Side-chain replacements in a minibinder against a putative pre-16S rRNA nuclease

The target is a putative pre-16S rRNA nuclease from Actinomycetota.

Target sequence: MRALALDLGSKRIGVAVSDSDGRVATPITTIHRSGNRARDHRAVADLVAEWEAEIVVVGLPLSLDGSVGKAAKRALAEVRNLGATLSVPVETYDERLTTVTAERVLVEQQLDGRARRQVVDQVAASIILQAWLDHRANTPPGDTPPDDSSGPMTAVDASDG

Starting binder sequence: PPPSPEEWREFYRQLFRTVVSALLRASSEEEMSRAVRRFLAVQSEAVREGRPPSEEAIRRIIYQ

A model of the two together, with the target as the first chain:
Amino acid sequence: MRALALDLGSKRIGVAVSDSDGRVATPITTIHRSGNRARDHRAVADLVAEWEAEIVVVGLPLSLDGSVGKAAKRALAEVRNLGATLSVPVETYDERLTTVTAERVLVEQQLDGRARRQVVDQVAASIILQAWLDHRANTPPGDTPPDDSSGPMTAVDASDG
Amino acid sequence: PPPSPEEWREFYRQLFRTVVSALLRASSEEEMSRAVRRFLAVQSEAVREGRPPSEEAIRRIIYQ
């Protein structure tokens, strides 16, 4: 399954894509926000078609405590608009699980030049996508590893009720 | 034993820091492209092995 990931920034959208087997993420480009969201989303749709992506993954910048702050609300609204534009499913992925968001804040003040910022955005999108791919491989949806306590315990079965 | 989710998160943290440091040192688009290719080499190796490389190995590959 080929996936495409977006790092939705205020000025730029970092883009990465997986291989056809969904094993390895690669940074591919940066979309510069035009000021017209529909135009920007058409550029995303063109990339989805070009790479034959089957799903789009968007990094979700939750607050550190897990709450949905302003940035996350804006991202969720944009994801909804993307879903209406794209012909493939759009999922979100909690960026806190990659630690990329926290590291990006620490290093961005050291970056200068537009070219460096573009490449950093693409790398961030690639790491988000790779983390999402790895998470799916290690933690299938809907599965929680059973707590296999070795101690005997009195079972409370449904017939007891 | 397979690496834990925490080990993978630490790998991505170290990988990101190292690549950004290389990008800060780059003086041309070609040098930036090279840093990205080396980032891909590290990431692909980690996926192929099913195990993240050490921080030292990350730095060695990125800064070669």

All structures here come from a model, and all binding effects are predicted from those structures rather than measured.

1. What does Ser44→Ala do to the starting binder, the first baseline? Prediction: The design is a poorer predicted binder. Ser44, in the binder's second helix, grazes target Val24, whereas alanine makes no lasting contact. Losing that light touch may account for the result. The baseline stays.

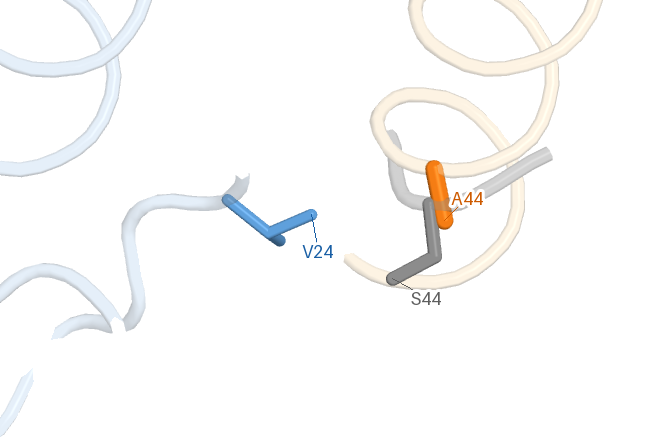
Ser44→Ala beside target Val24, with the old side chain in gray, the new one in orange and the target in blue. The close-ups each come from a single predicted structure, whose polar contacts are dashed; only those that persist from model to model count as bonds in the text.

2. How does Arg17→Tyr/Leu40→Phe compare with the baseline? Prediction: It scores below the baseline and is dropped. Arg17, in the first helix, forms a salt bridge with target Glu103, and Leu40, in the second, rests against target Thr26 and Pro27. Tyrosine lacks the charge and phenylalanine needs more room, so either could be responsible, but the variant cannot be placed reliably on the target.

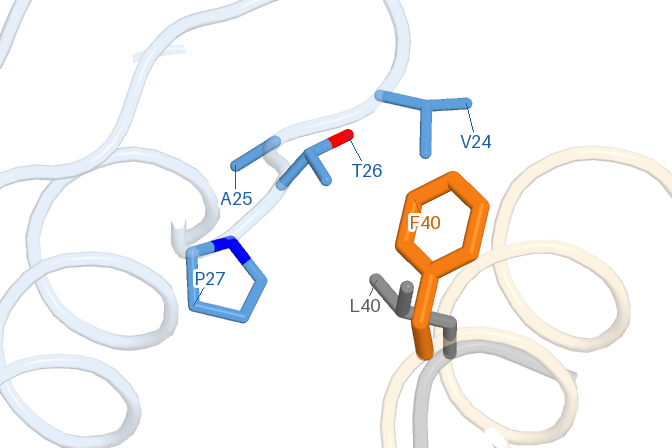
Leu40→Phe with target Val24, Ala25, Thr26 and Pro27.

3. What follows from Val19→Thr/Ser44→Ala? Prediction: The modelled interaction gets stronger, and both replacements enter the baseline. In the first helix, threonine keeps valine's branched shape and its contact with target Val123 while adding a hydroxyl. Ala44 again has no regular partner. Binder Arg9 gains target Thr99, and binder Tyr12 exchanges target Gln130 for Thr98. Since Ala44 alone is a predicted loss, the benefit probably comes from Thr19 or from the pairing.

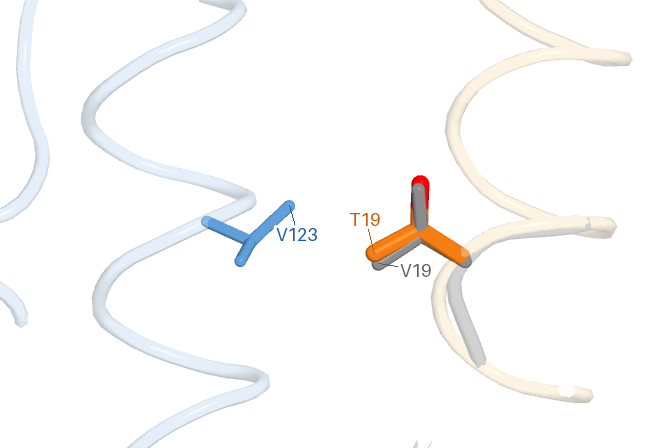
Val19→Thr beside target Val123, with the earlier binder overlaid on the variant's pose.

4. What is the effect of Ala41→Arg/Glu45→Arg? Prediction: This is a large predicted loss, and the pair is set aside. Neither second-helix position holds a contact with the target, before or after. The helix becomes considerably more positive, but the contacts neither explain the loss nor single out one replacement.

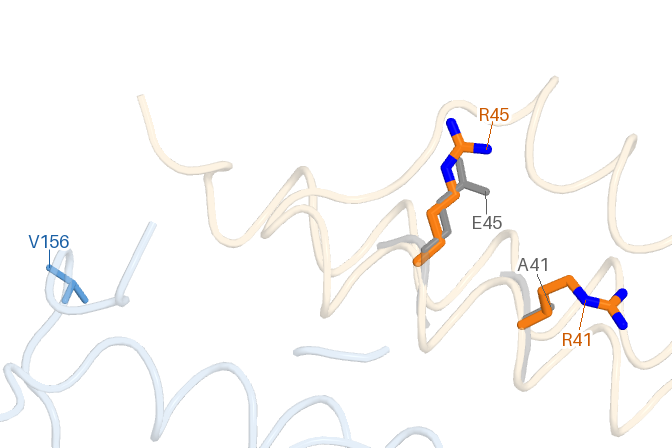
Ala41→Arg/Glu45→Arg with target Val156.

5. How does Ala41→Pro fare? Prediction: It scores far below the baseline, so alanine stays. Ala41 has no steady partner on the target, and the variant's binding pose is uncertain. Proline lacks the backbone NH needed for helical hydrogen bonding, so it plausibly distorts the second helix.

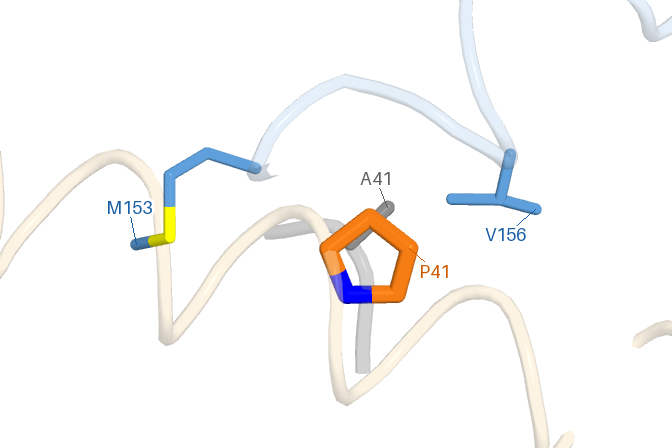
Ala41→Pro overlaid on the baseline's pose, with target Met153 and Val156.

6. What happens with Arg17→His? Prediction: The modelled interaction gets weaker, and Arg17 is retained. Histidine still lies against target Glu103, but a hydrogen bond takes the place of the salt bridge. A new contact between binder Val47 and target Gln130 does not compensate. The acidic Glu103 seems to prefer a long, positive partner to a shorter, mostly neutral one.

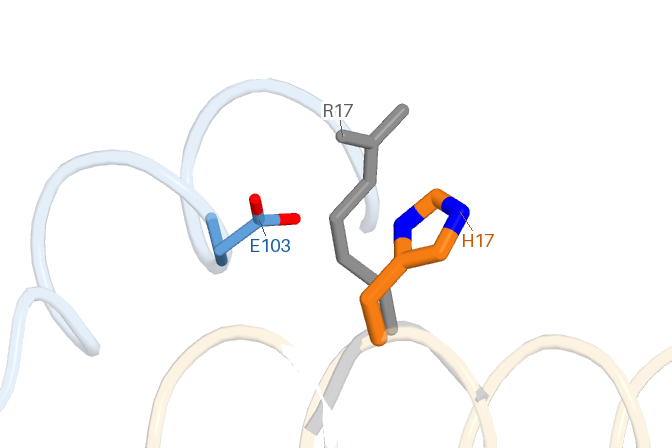
Arg17→His beside target Glu103.

7. Where does Glu45→Ala leave the binder? Prediction: Predicted binding is essentially unchanged, and the baseline stays. Neither side chain engages the target consistently, which suggests that the interface does not depend on this negative charge in the second helix.

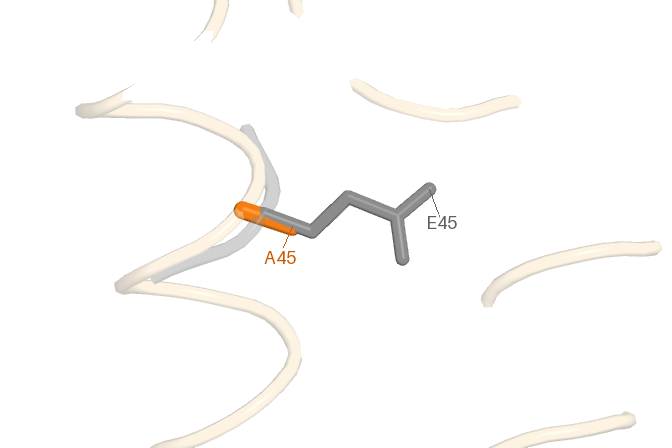
Glu45→Ala, with no target residue near enough to be shown.

8. What does Gln64→Tyr do? Prediction: The design is a far poorer predicted binder and is discarded. An aromatic ring replaces a polar amide at the binder's C-terminus, outside the helices. Neither settles against the target, so the contacts leave the loss unexplained.

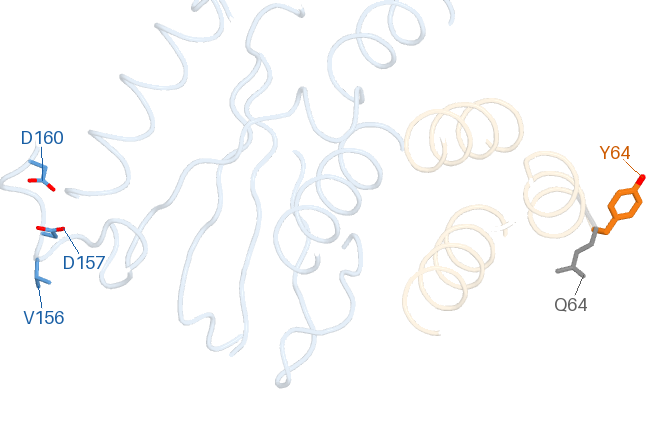
Gln64→Tyr with target Val156, Asp157 and Asp160.

9. How does the binder respond to Arg34→Glu? Prediction: It scores about level with the baseline, which keeps Arg34. This second-helix position has no persistent target contact with either residue, which may be why it tolerates a full reversal of charge.

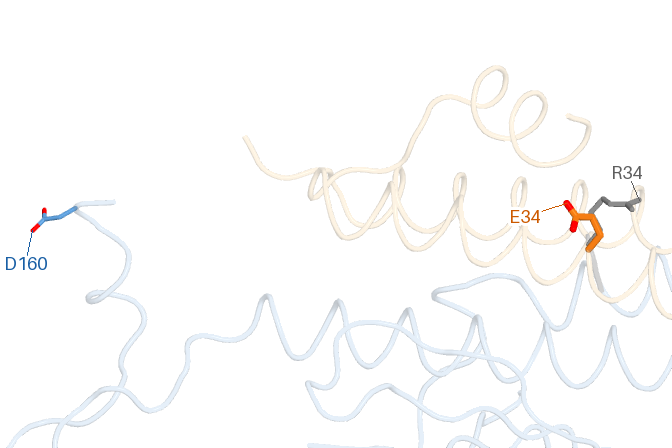
Arg34→Glu with target Asp160.

10. What comes of Leu24→Tyr/Arg37→Met? Prediction: The modelled interaction gets much weaker, and neither replacement is kept. Leu24, in the first helix, nestles against target Gln110 and Leu111. Tyrosine keeps Gln110 and adds a backbone hydrogen bond to target Arg116, but loses the nonpolar contact with Leu111. Binder Arg9 loses target Thr99, and binder Tyr12 shifts from target Thr98 back to Gln130. Position 37, in the second helix, stays out of steady contact. The bulkier tyrosine is a suspect, though the two effects are not separated.

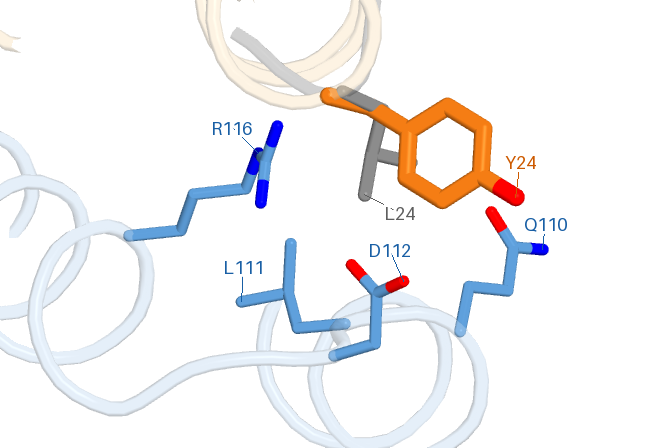
Leu24→Tyr with target Gln110, Leu111, Asp112 and Arg116.

11. How does Leu24→Ser compare? Prediction: It is a predicted loss, so leucine remains. The small, polar serine only brushes target Gln110, Leu111 and Arg116. Binder Val20 picks up Leu111, while binder Arg17 loses its close packing with target Glu103. Serine probably offers too little nonpolar surface to stand in for leucine.

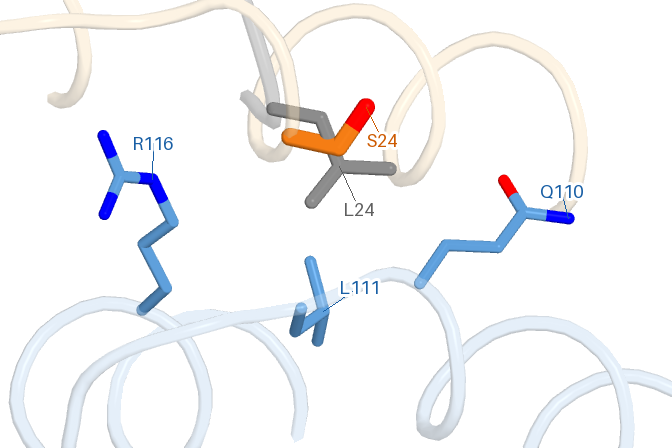
Leu24→Ser with target Gln110, Leu111 and Arg116.

12. What about Leu24→Phe? Prediction: The design scores far below the baseline and is not adopted. Phenylalanine meets target Gln110 and Leu111 as leucine does, although binder Arg9 loses target Thr99. So small a change in contacts hardly explains the drop. Taken with design 10, it suggests that a rigid aromatic ring fits this site poorly.

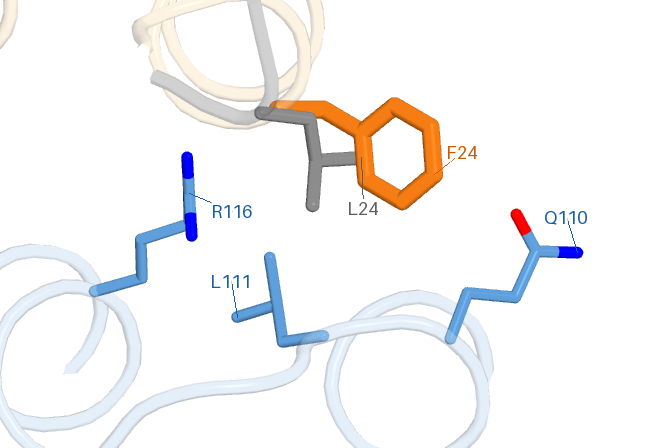
Leu24→Phe with target Gln110, Leu111 and Arg116.

13. What is the result of Arg48→Lys? Prediction: A large predicted loss follows, and Arg48 stays. The replacement preserves the positive charge in the second helix, and neither residue holds on to the target. The contacts offer no explanation.

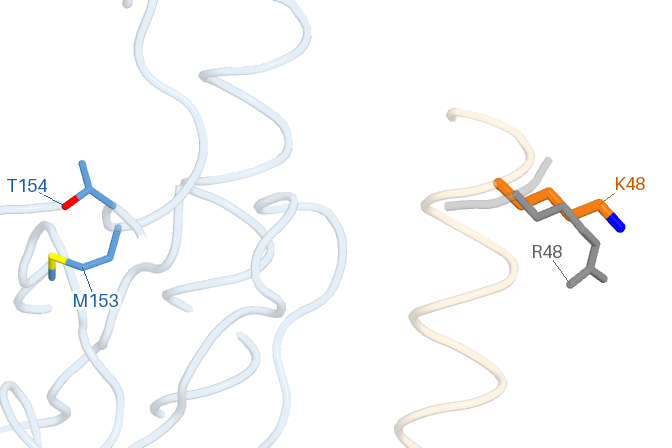
Arg48→Lys with target Met153 and Thr154.

14. How does Glu45→Arg fare alone? Prediction: It gives a better predicted binder and becomes the baseline. Like glutamate, Arg45 makes no lasting target contact, but nearby binder Gln43 gains a hydrogen bond to target Ser126. The benefit may therefore be indirect, and removing the acid seems insufficient, since alanine here changes little. The loss in design 4 now points to Arg41, alone or together with Arg45.

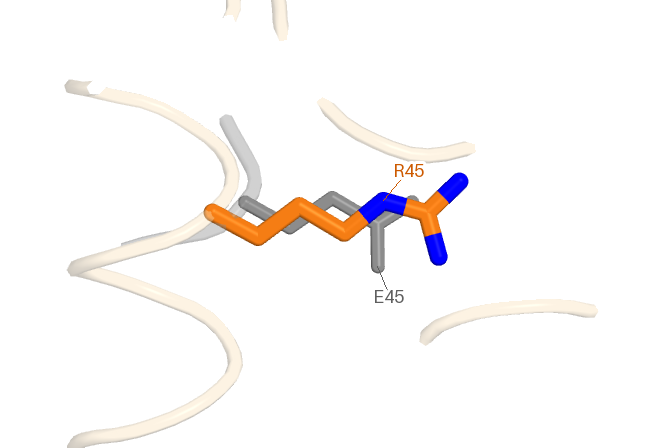
Glu45→Arg, with no target residue near enough to be shown.

15. What does Leu40→Thr do? Prediction: It brings a predicted gain and is carried forward. Leucine presses on target Thr26 and Pro27, whereas threonine only skims the target from Val24 to Pro27. Meanwhile binder Val36 comes to rest on target Pro27, and binder Ala44 on target Val24. A smaller side chain may let the second helix sit closer to this target strand.

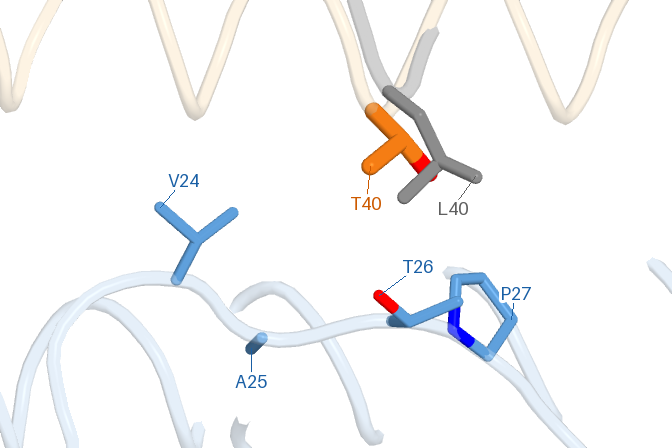
Leu40→Thr with target Val24, Ala25, Thr26 and Pro27.

16. What happens with Leu24→Arg? Prediction: The design is a poorer predicted binder, and the baseline stands. Arginine keeps contact with target Gln110 and Leu111 and hydrogen-bonds to the backbone and side chain of Gln110. Binder Val20 gains target Leu111, and binder Thr40 gains target Thr26. However, binder Arg13 loses its salt bridge to target Glu103, which may outweigh these additions.

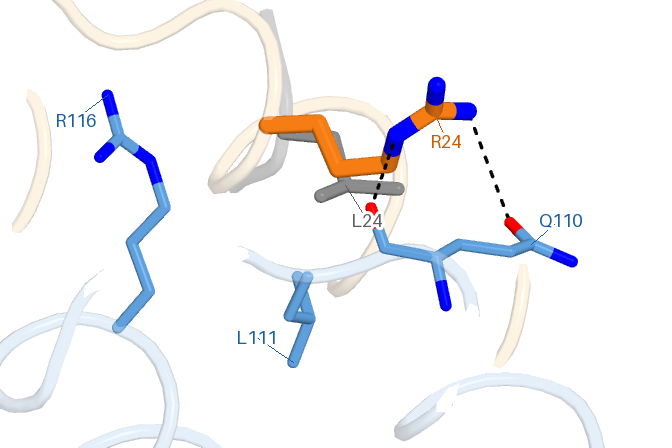
Leu24→Arg with target Gln110, Leu111 and Arg116.

The best overall is design 15, which carries Val19→Thr/Leu40→Thr/Ser44→Ala/Glu45→Arg. It is a far better predicted binder than the start, and its interface is modelled with confidence.

Final binder sequence: PPPSPEEWREFYRQLFRTTVSALLRASSEEEMSRAVRRFTAVQARAVREGRPPSEEAIRRIIYQ

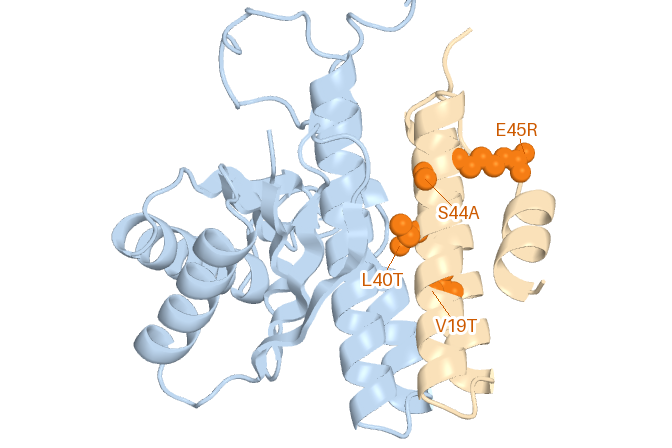
The whole final complex, with the target in pale blue, the binder in pale orange and the side chains that differ from the start as orange spheres.

Against this target, the predictions favor a largely nonpolar face supported by polar contacts. Binder Phe16, Val20, Leu23 and Phe39, none of them varied here, together cover target Val107, Val119, Val120, Val123 and Ile127, with the small, branched Thr19 also on Val123. Binder Arg13 and Arg17 supply positive charge to target Glu103. Hydrogen bonds run from binder Tyr12 to target Asp134, from binder Gln43 to target Ala25 and Ser126, and from the binder backbone at Leu23 and Ala26 to target Arg116.

Elsewhere on the binder, the predictions favor aliphatic leucine at 24, compact threonine at 40 and arginine at 45, with alanine at 44 supported only alongside Thr19. They disfavor aromatic rings, serine or arginine at 24, loss of the charge at 17, and proline or probably arginine at 41. They also favor keeping Arg48 and Gln64, a reminder that a position without steady target contacts is not always free to change.